Scientist: The target is a CdiI immunity protein domain-containing protein from Micromonosporaceae.

Target sequence: MTNSTEFEEAFTDFVRSTGRWRDCGPESLTRRWADFVDECVRGYDRDGGDYFNDLTARDALEKALRNPGLAGFDEMRSLAAAVAMADEEFKAELRPNAFLNFPESEWWVRGIVRRAGPRLAEYLRRNFNIEIDAI

Starting nanobody, numbered sequentially like the target: DVQLVESGGGLVQPGGSLRLSCAASGDISYILAMGWYRQAPGKQRELVATINIAGSTKYADSVKGRFTISRDNAKNTVYLQMNSLRPEDTAVYYCNALRIVRGGRERDYWGQGTLVTVSS

Computed backbone of the complex, before any changes:
């Protein structure tokens, strides 16, 4: 049985090596993504810069999920399941393929939420000529 | 960090054409827009053209119909095709990239510039 401290250290070290400096542990990073998704379900109420910055948590999770050096830890299965649940909730909020500059594999940044608070809605209209439901 | 390298400037006669290129390298994740600005001697730097991740473009009124911005995503390179050039287009042309960085802040990155001279 793998020691949970060993997994936490290996995961955290890997995520930091990718350039991320906060919420680099398996629980904190997964919670960061789930919390962002919950915020989007309720109506994301921050600015466009914050929105794109928040998506970087999912970038970090993707790199960790694809890292063969972490695949041997049983804890990665529970993490993958938690991420998959949040992903399903987020996908339900998305208009897919808003930003074709991103590859299809990066579906979280390639799509855009269908509705959000006024700051993100205005940011999208102003910067990308994209209309979403303001709430 | 992001590095932007421009090329394609030079001397051209009025009515001629040039194609500027700008290659982005380094930490290019979350570059949301790229574009071209220009600065003539004694003047402020002004927008020429931009293209964003949604494919939307904007142009200065003075260049509409003559200049076309495009992007090659595979090469992380933006181009400015400049046709029907006029002496008034003489300037140093700067590539710009707008990136989201730590803390959700927007940061502009600039190239060193490439000189375009339109003269008889």
């Amino acid at each position: 049985m793998t020691n949970s401290t060993e997994f936490e250290e290996a995961f955290t070290d890997f995520v930091r090596s990718t350039g991320r400096w906060r919420d680099c542990g398996p629980e904190s990073l997964t919670r960061r993504w789930a919390d962002f998704v919950d915020e989007c379900v309720r109506g994301y109420d921050r600015d466009g810069g914050d929105y794109f910055n928040d998506l970087t948590a999912r970038d970090a999770l993707e790199k960790a999920l694809r890292n063969p050096g972490l695949a041997g830890f049983d804890e990665m299965r529970s993490l993958a399941a938690a991420v998959a649940m949040a992903d399903e909730e987020f996908k339900a909020e998305l208009r897919p393929n808003a930003f074709l500059n991103f590859p299809e594999s990066e579906w979280w940044v390639r799509g855009i939420v269908r509705r959000a608070g006024p700051r993100l809605a205005e940011y999208l209209r102003r910067n990308f000529n994209i209309e979403i439901d303001a709430i | 960090d992001v590095q932007l390298v421009e090329s394609g400037g030079g001397l051209v006669q009025p009515g001629g054409s040039l194609r500027l290129s700008c290659a982005a390298s380094g930490d290019i994740s979350y570059i949301l827009a790229m574009g071209w600005y220009r600065q003539a001697p004694g003047k402020q730097r002004e927008l020429v053209a931009t293209i964003n991740i949604a494919g939307s473009t904007k142009y200065a009124d003075s260049v509409k119909g003559r200049f076309t911005i495009s992007r090659d995503n595979a090469k992380n390179t933006v181009y400015l095709q400049m046709n029907s050039l006029r002496p008034e287009d003489t300037a140093v042309y700067y590539c710009n990239a707008l990136r989201i960085v730590r803390g959700g802040r927007e940061r502009d990155y600039w190239g060193q510039g490439t000189l375009v001279t339109v003269s008889s």

Colleague: All structures and binding changes here come from a model's assessment of each interface, not from measurement.

Scientist: The first mutant carries I28T, N52T, L98G and R102F. Binder N52 hydrogen-bonds to the target's N127 backbone and touches F128, R102 rests on target W21, and the others make no steady contact. Is it a stronger binder?

Colleague: No, it's predicted to be far weaker. No reliable pose emerges, and the four substitutions can't be separated.

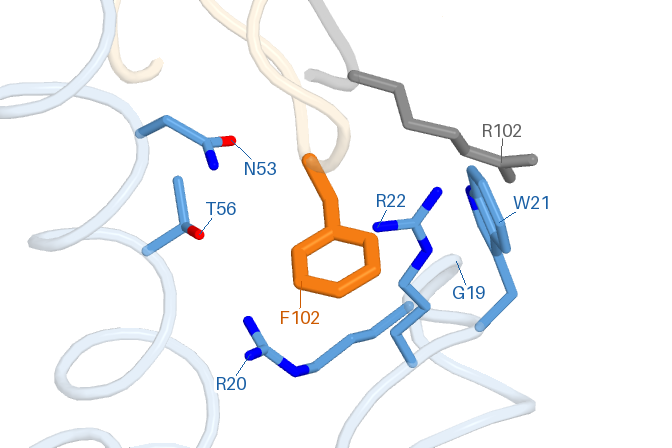
R102F near target W21, N53 and T56, with the old side chain gray, the new one orange and target residues blue. In every panel, a dashed line is a polar contact in that particular model; the text goes by what most predictions agree on, which may be fewer bonds.

Scientist: Back on the starting design, take I53V and R107E. I53, in CDR2, touches target F52, F99, N101, F102 and F128, while R107 has no steady contact. Which way does binding move?

Colleague: Upward in the prediction, making this the best design so far. V53 gives up target F52 but forms backbone hydrogen bonds with L100 and N101. Binder N52 gains a backbone bond to N101, while S56 loses its bond to F128. The smaller valine may let CDR2 settle against that target loop, though E107, still without steady contact, could contribute.

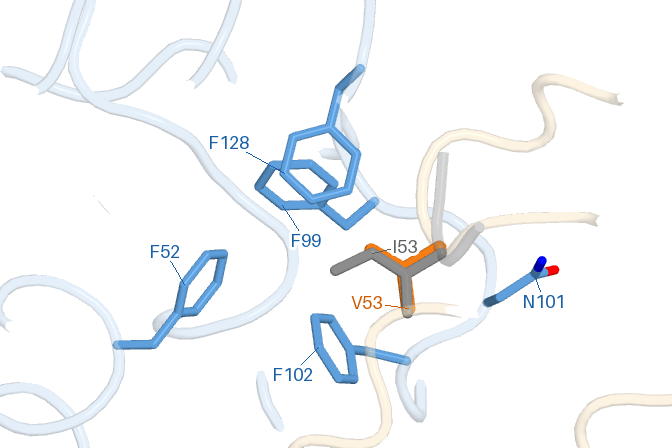
I53V among target F52, F99, N101, F102 and F128.

Scientist: Next, V53Y and G55V. V53 sits in that aromatic patch, and G55 grazes target N101. Up, down or flat?

Colleague: Sharply down, the model says, with no dependable pose. Tyrosine may be too bulky for the patch, but it isn't tested alone.

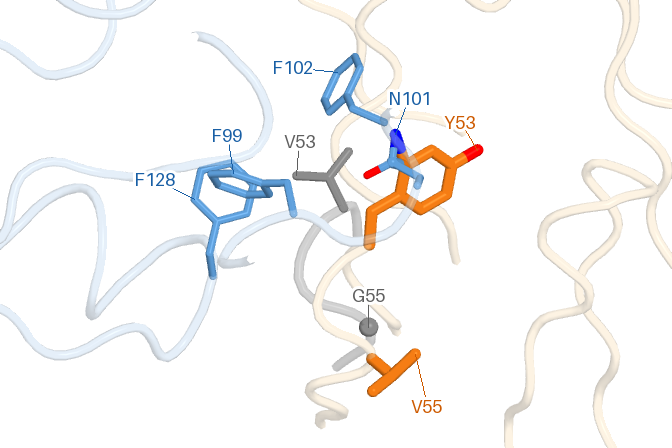
V53Y and G55V near target F99, N101, F102 and F128.

Scientist: Consider Y30N, I51V, I100R and R102S. Y30, in CDR1, lies against target F52, L55, T56, D59 and V109, hydrogen-bonding to D59. I100 touches target F52, R102 touches W21, and I51 has no steady partner. Does affinity fall?

Colleague: Yes, predicted affinity falls steeply, and the placement is uncertain. Plausibly, swapping two large, mostly nonpolar side chains for polar ones leaves target F52 poorly covered.

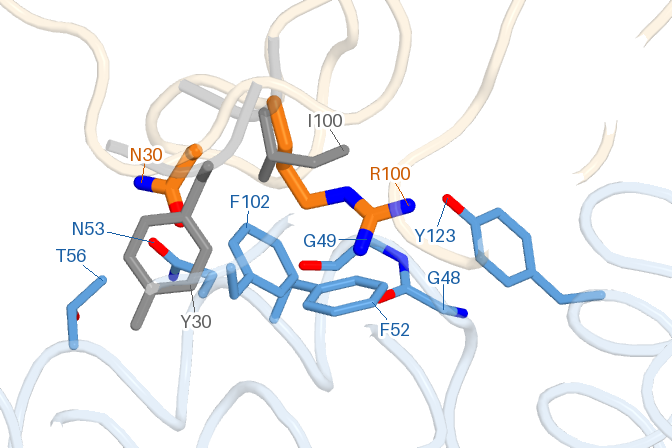
Y30N and I100R, overlaid on the earlier design's pose, near target F52, N53, T56 and Y123.

Scientist: What about Y30W and R102L, replacing that same tyrosine and the arginine on target W21? Stronger?

Colleague: No, much weaker by prediction, without a trustworthy pose. Tryptophan stays aromatic but is larger and lacks the hydroxyl that could bond to target D59. The leucine may also matter.

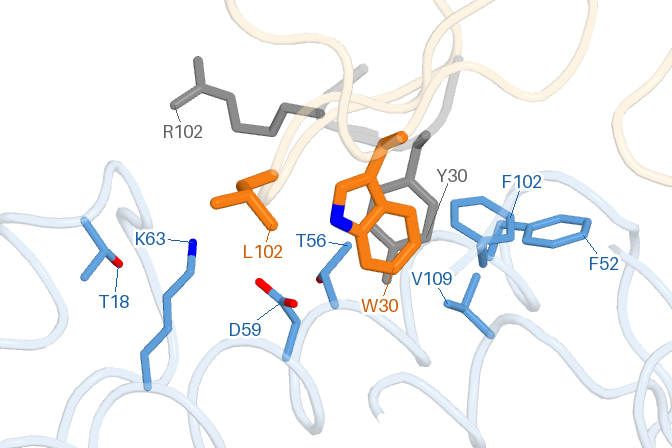
Y30W and R102L near target F52, T56, D59 and V109.

Scientist: Now A33S, V53I, G55V and R102S. A33 has no steady contact, V53 occupies the aromatic patch, G55 skims target N101, and R102 meets W21. In which direction does binding go?

Colleague: Downward, as modelled. I53 regains target F52 and keeps the backbone bonds, V55 reaches L100, and binder R71 bonds to N101. But S102 leaves W21, only brushing target N53, and binder N52 loses its bond to N101. Those losses may outweigh the gains.

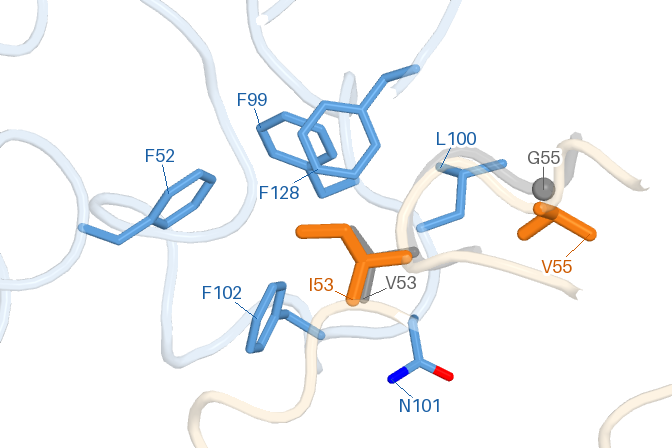
V53I and G55V beside target F52, F99, L100, N101 and F102.

Scientist: Take I51Q and N52Y. I51 has no steady contact, while N52 bonds to target N101 and N127 and touches F128. Up, down or flat?

Colleague: Far down in the prediction, with no settled pose. A tyrosine ring probably can't reproduce the small amide's fit against the target backbone, though Q51 might also disturb the fold.

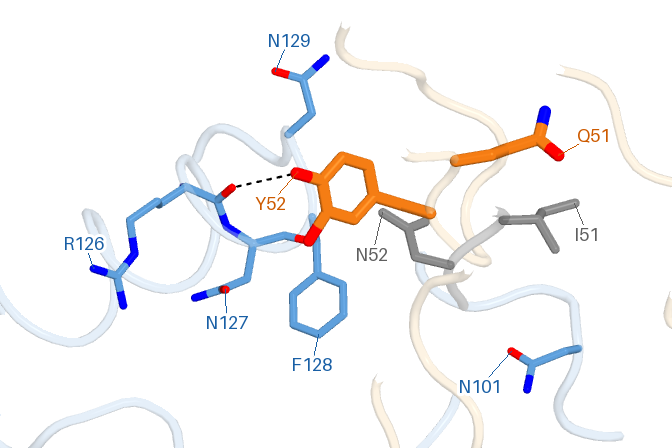
N52Y and I51Q near target N101, N127 and F128.

Scientist: Then G55D and S56N. G55 only just reaches target N101, and S56 only just reaches F128. Do they reduce affinity?

Colleague: No, predicted affinity rises, and this becomes the best design so far. N56 now rests against F128, while D55 still only grazes N101. Asparagine's extra reach is a plausible reason, although the substitutions come together.

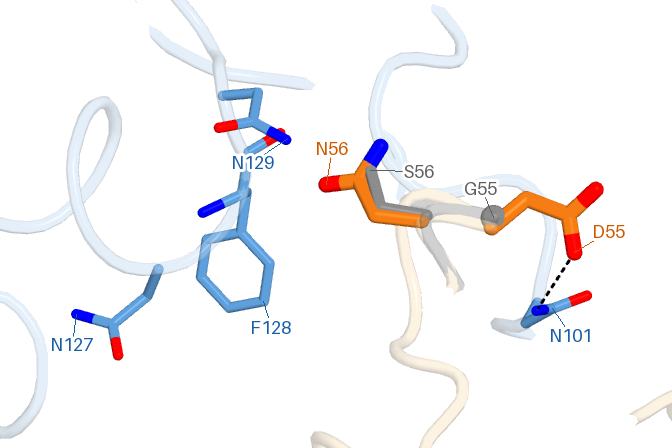
S56N and G55D near target N101, N127, F128 and N129.

Scientist: Suppose we pair Y30W with D55G. Y30 holds the target's F52-to-D59 stretch, and D55 brushes N101. Is that stronger?

Colleague: No, it's expected to be far weaker, and the model can't place it reliably. Earlier leading designs had glycine at 55, so suspicion falls on tryptophan, now present in two steep declines.

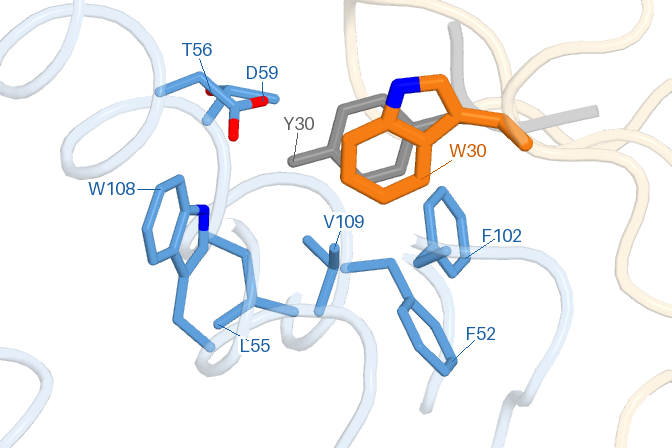
Y30W beside target F52, L55, T56, D59 and V109.

Scientist: Here are A33S, D55V, T57L and R99K. Of the old residues, only D55 meets the target, lightly at N101. Which way does binding shift?

Colleague: Upward, by prediction, so all four enter the best design so far. V55 grazes target L100 and N101, and the others still make no steady contact. The contacts don't explain the gain.

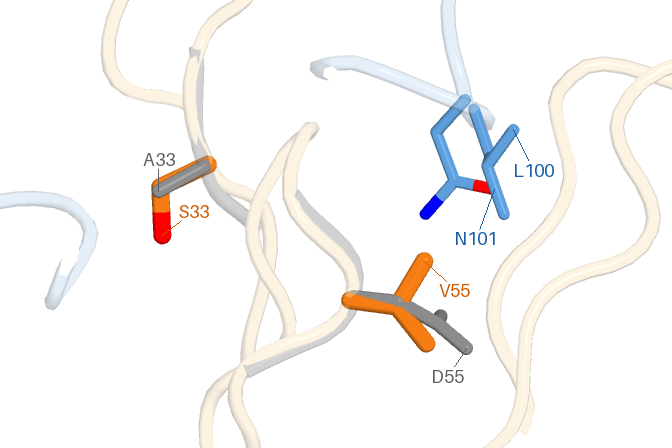
D55V and A33S with target L100 and N101.

Scientist: Next come V53M and N56S. V53 nestles against target F99, N101, F102 and F128, and N56 leans on F128. Up, down or flat?

Colleague: A long way down, as computed. M53 keeps the backbone bonds and reaches target F52, but stops packing against N101, and S56 has no steady contact. Binder L32 loses target F52 and F128, and N52 loses its N101 bond. In return, V55 settles on L100 and N73 bonds to N101's backbone. The longer methionine may displace its neighbours while serine uncovers F128.

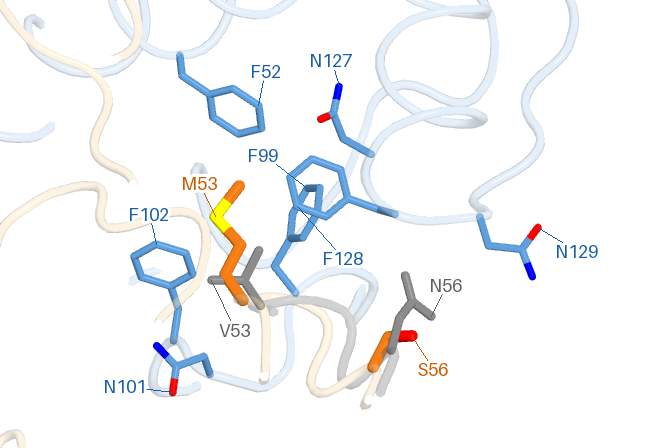
V53M and N56S near target F52, F99, N101, F102 and F128.

Scientist: Consider Y30F, I31V, N52F and G104S. Y30 bonds to target D59, and N52 to N101 and N127. I31 grazes target F102, and G104 grazes G49, D50 and N53. Does affinity drop?

Colleague: Yes, heavily in the prediction, and no clear pose remains. Neither phenylalanine side chain can hydrogen-bond, which may be the cost, but no substitution is isolated.

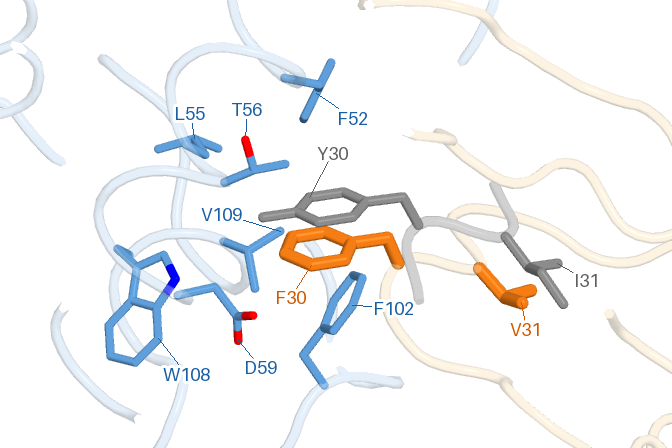
Y30F and I31V near target F52, T56, D59 and F102.

Scientist: How about Y30E, V53P, A54G and G104Y? Y30 and V53 fill their usual sites, A54 touches target F99 and F128, and G104 skims G49, D50 and N53. A stronger binder?

Colleague: No, a far weaker one is predicted, with its pose unresolved. Glutamate would put negative charge near target D59, and proline has no backbone NH to donate. Either could hurt.

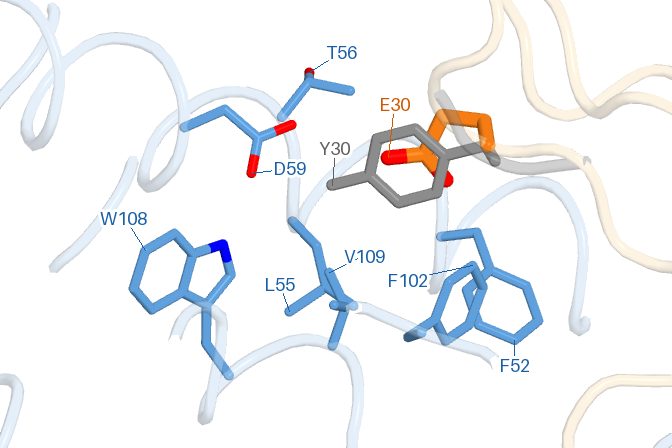
Y30E, overlaid on the earlier design's pose, near target F52, T56 and D59.

Scientist: Take A54L and G104L. A54 lies against target F99 and F128, and G104 passes close to G49, D50 and N53. What direction does binding take?

Colleague: Steeply downward in the model, which finds no convincing pose. One or both sites may lack room for leucine.

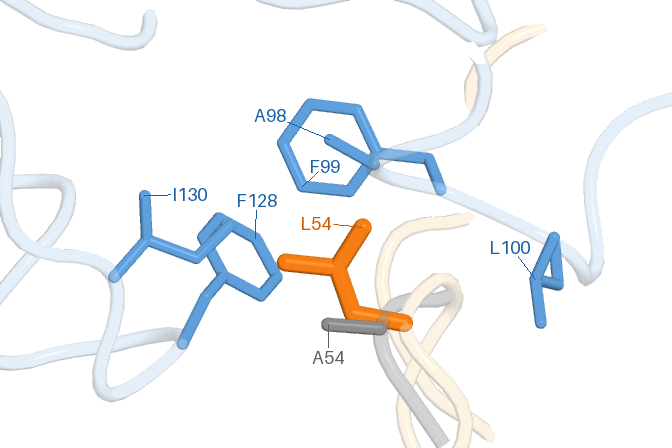
A54L, overlaid on the earlier design's pose, near target F99, L100, F128 and I130.

Scientist: Now I51F and I100A. I51 brushes target N101, and I100, in CDR3, rests on target F52. Up, down or flat?

Colleague: Down, according to the prediction. F51 still grazes N101, A100 still touches F52, and binder E106 gains packing against Y123. However, framework N73 loses both its packing and its hydrogen bond with N101. That loss, or alanine's thinner cover of F52, could be responsible.

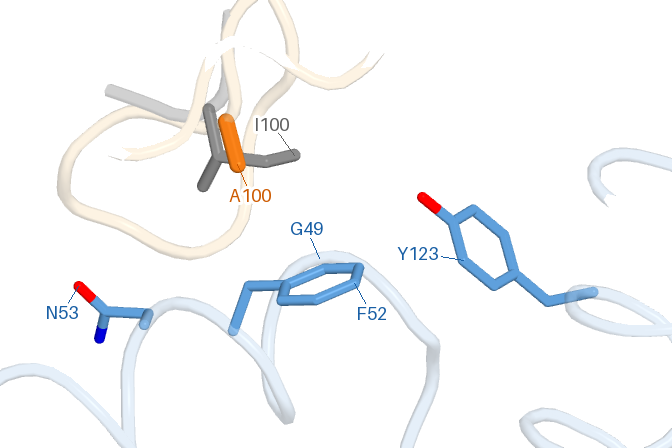
I100A near target G49, F52, N53 and Y123.

Scientist: And Y30G, L32Q, I51V and G104T? Y30 and L32 both touch target F52, L32 also meets F128, and I51 and G104 make only glancing contacts. Is affinity reduced?

Colleague: Yes, predicted affinity is greatly reduced, with no firm pose. Removing the ring and making position 32 polar probably strips away much of CDR1's hydrophobic contact.

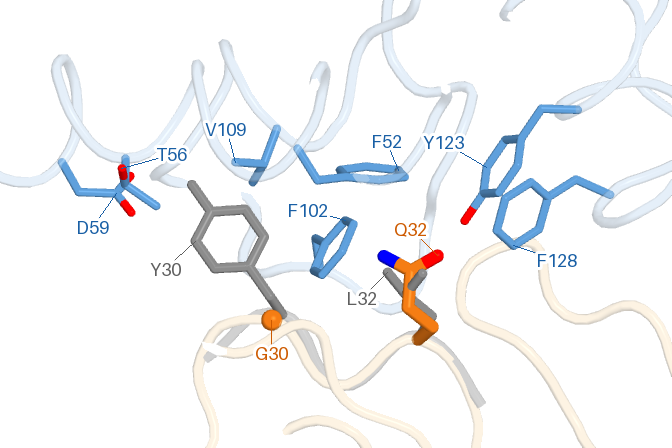
Y30G and L32Q, overlaid on the earlier design's pose, near target F52, D59 and F128.

Scientist: Which design is best overall?

Colleague: The one carrying A33S, I53V, G55V, S56N, T57L, R99K and R107E. It has a confidently modelled interface and is predicted to bind far better than the start.

Final sequence: DVQLVESGGGLVQPGGSLRLSCAASGDISYILSMGWYRQAPGKQRELVATINVAVNLKYADSVKGRFTISRDNAKNTVYLQMNSLRPEDTAVYYCNALKIVRGGREEDYWGQGTLVTVSS

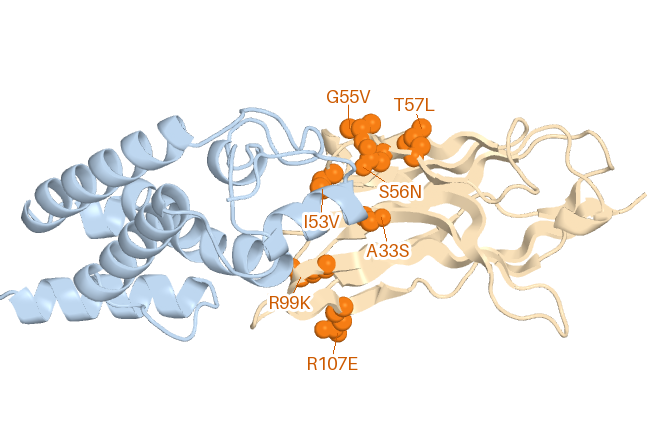
The final complex, with the target pale blue, the binder pale orange and side chains that differ from the start as orange spheres.

Scientist: What does this target want from a binder?

Colleague: The predictions favor close-fitting cover of its phenylalanines, edged with hydrogen bonds. In CDR1, that means Y30 lying over target F52 and bonding to D59, and hydrophobic L32 bridging F52 and F128. In CDR2, it means compact V53 and A54 in the aromatic patch, N52 bonding to target N101 and N127, and N56 against F128, while position 55 is more permissive. Framework R71 and N73 flank target N101. In CDR3, hydrophobic I100 meets target F52, long R102 reaches W21, and E106 bonds to Y123.

The predictions argue against replacing binder Y30, putting rings at 52, or adding bulk at 53, 54 or 104. Every mutant combines substitutions, though, so these preferences for single positions remain inferences.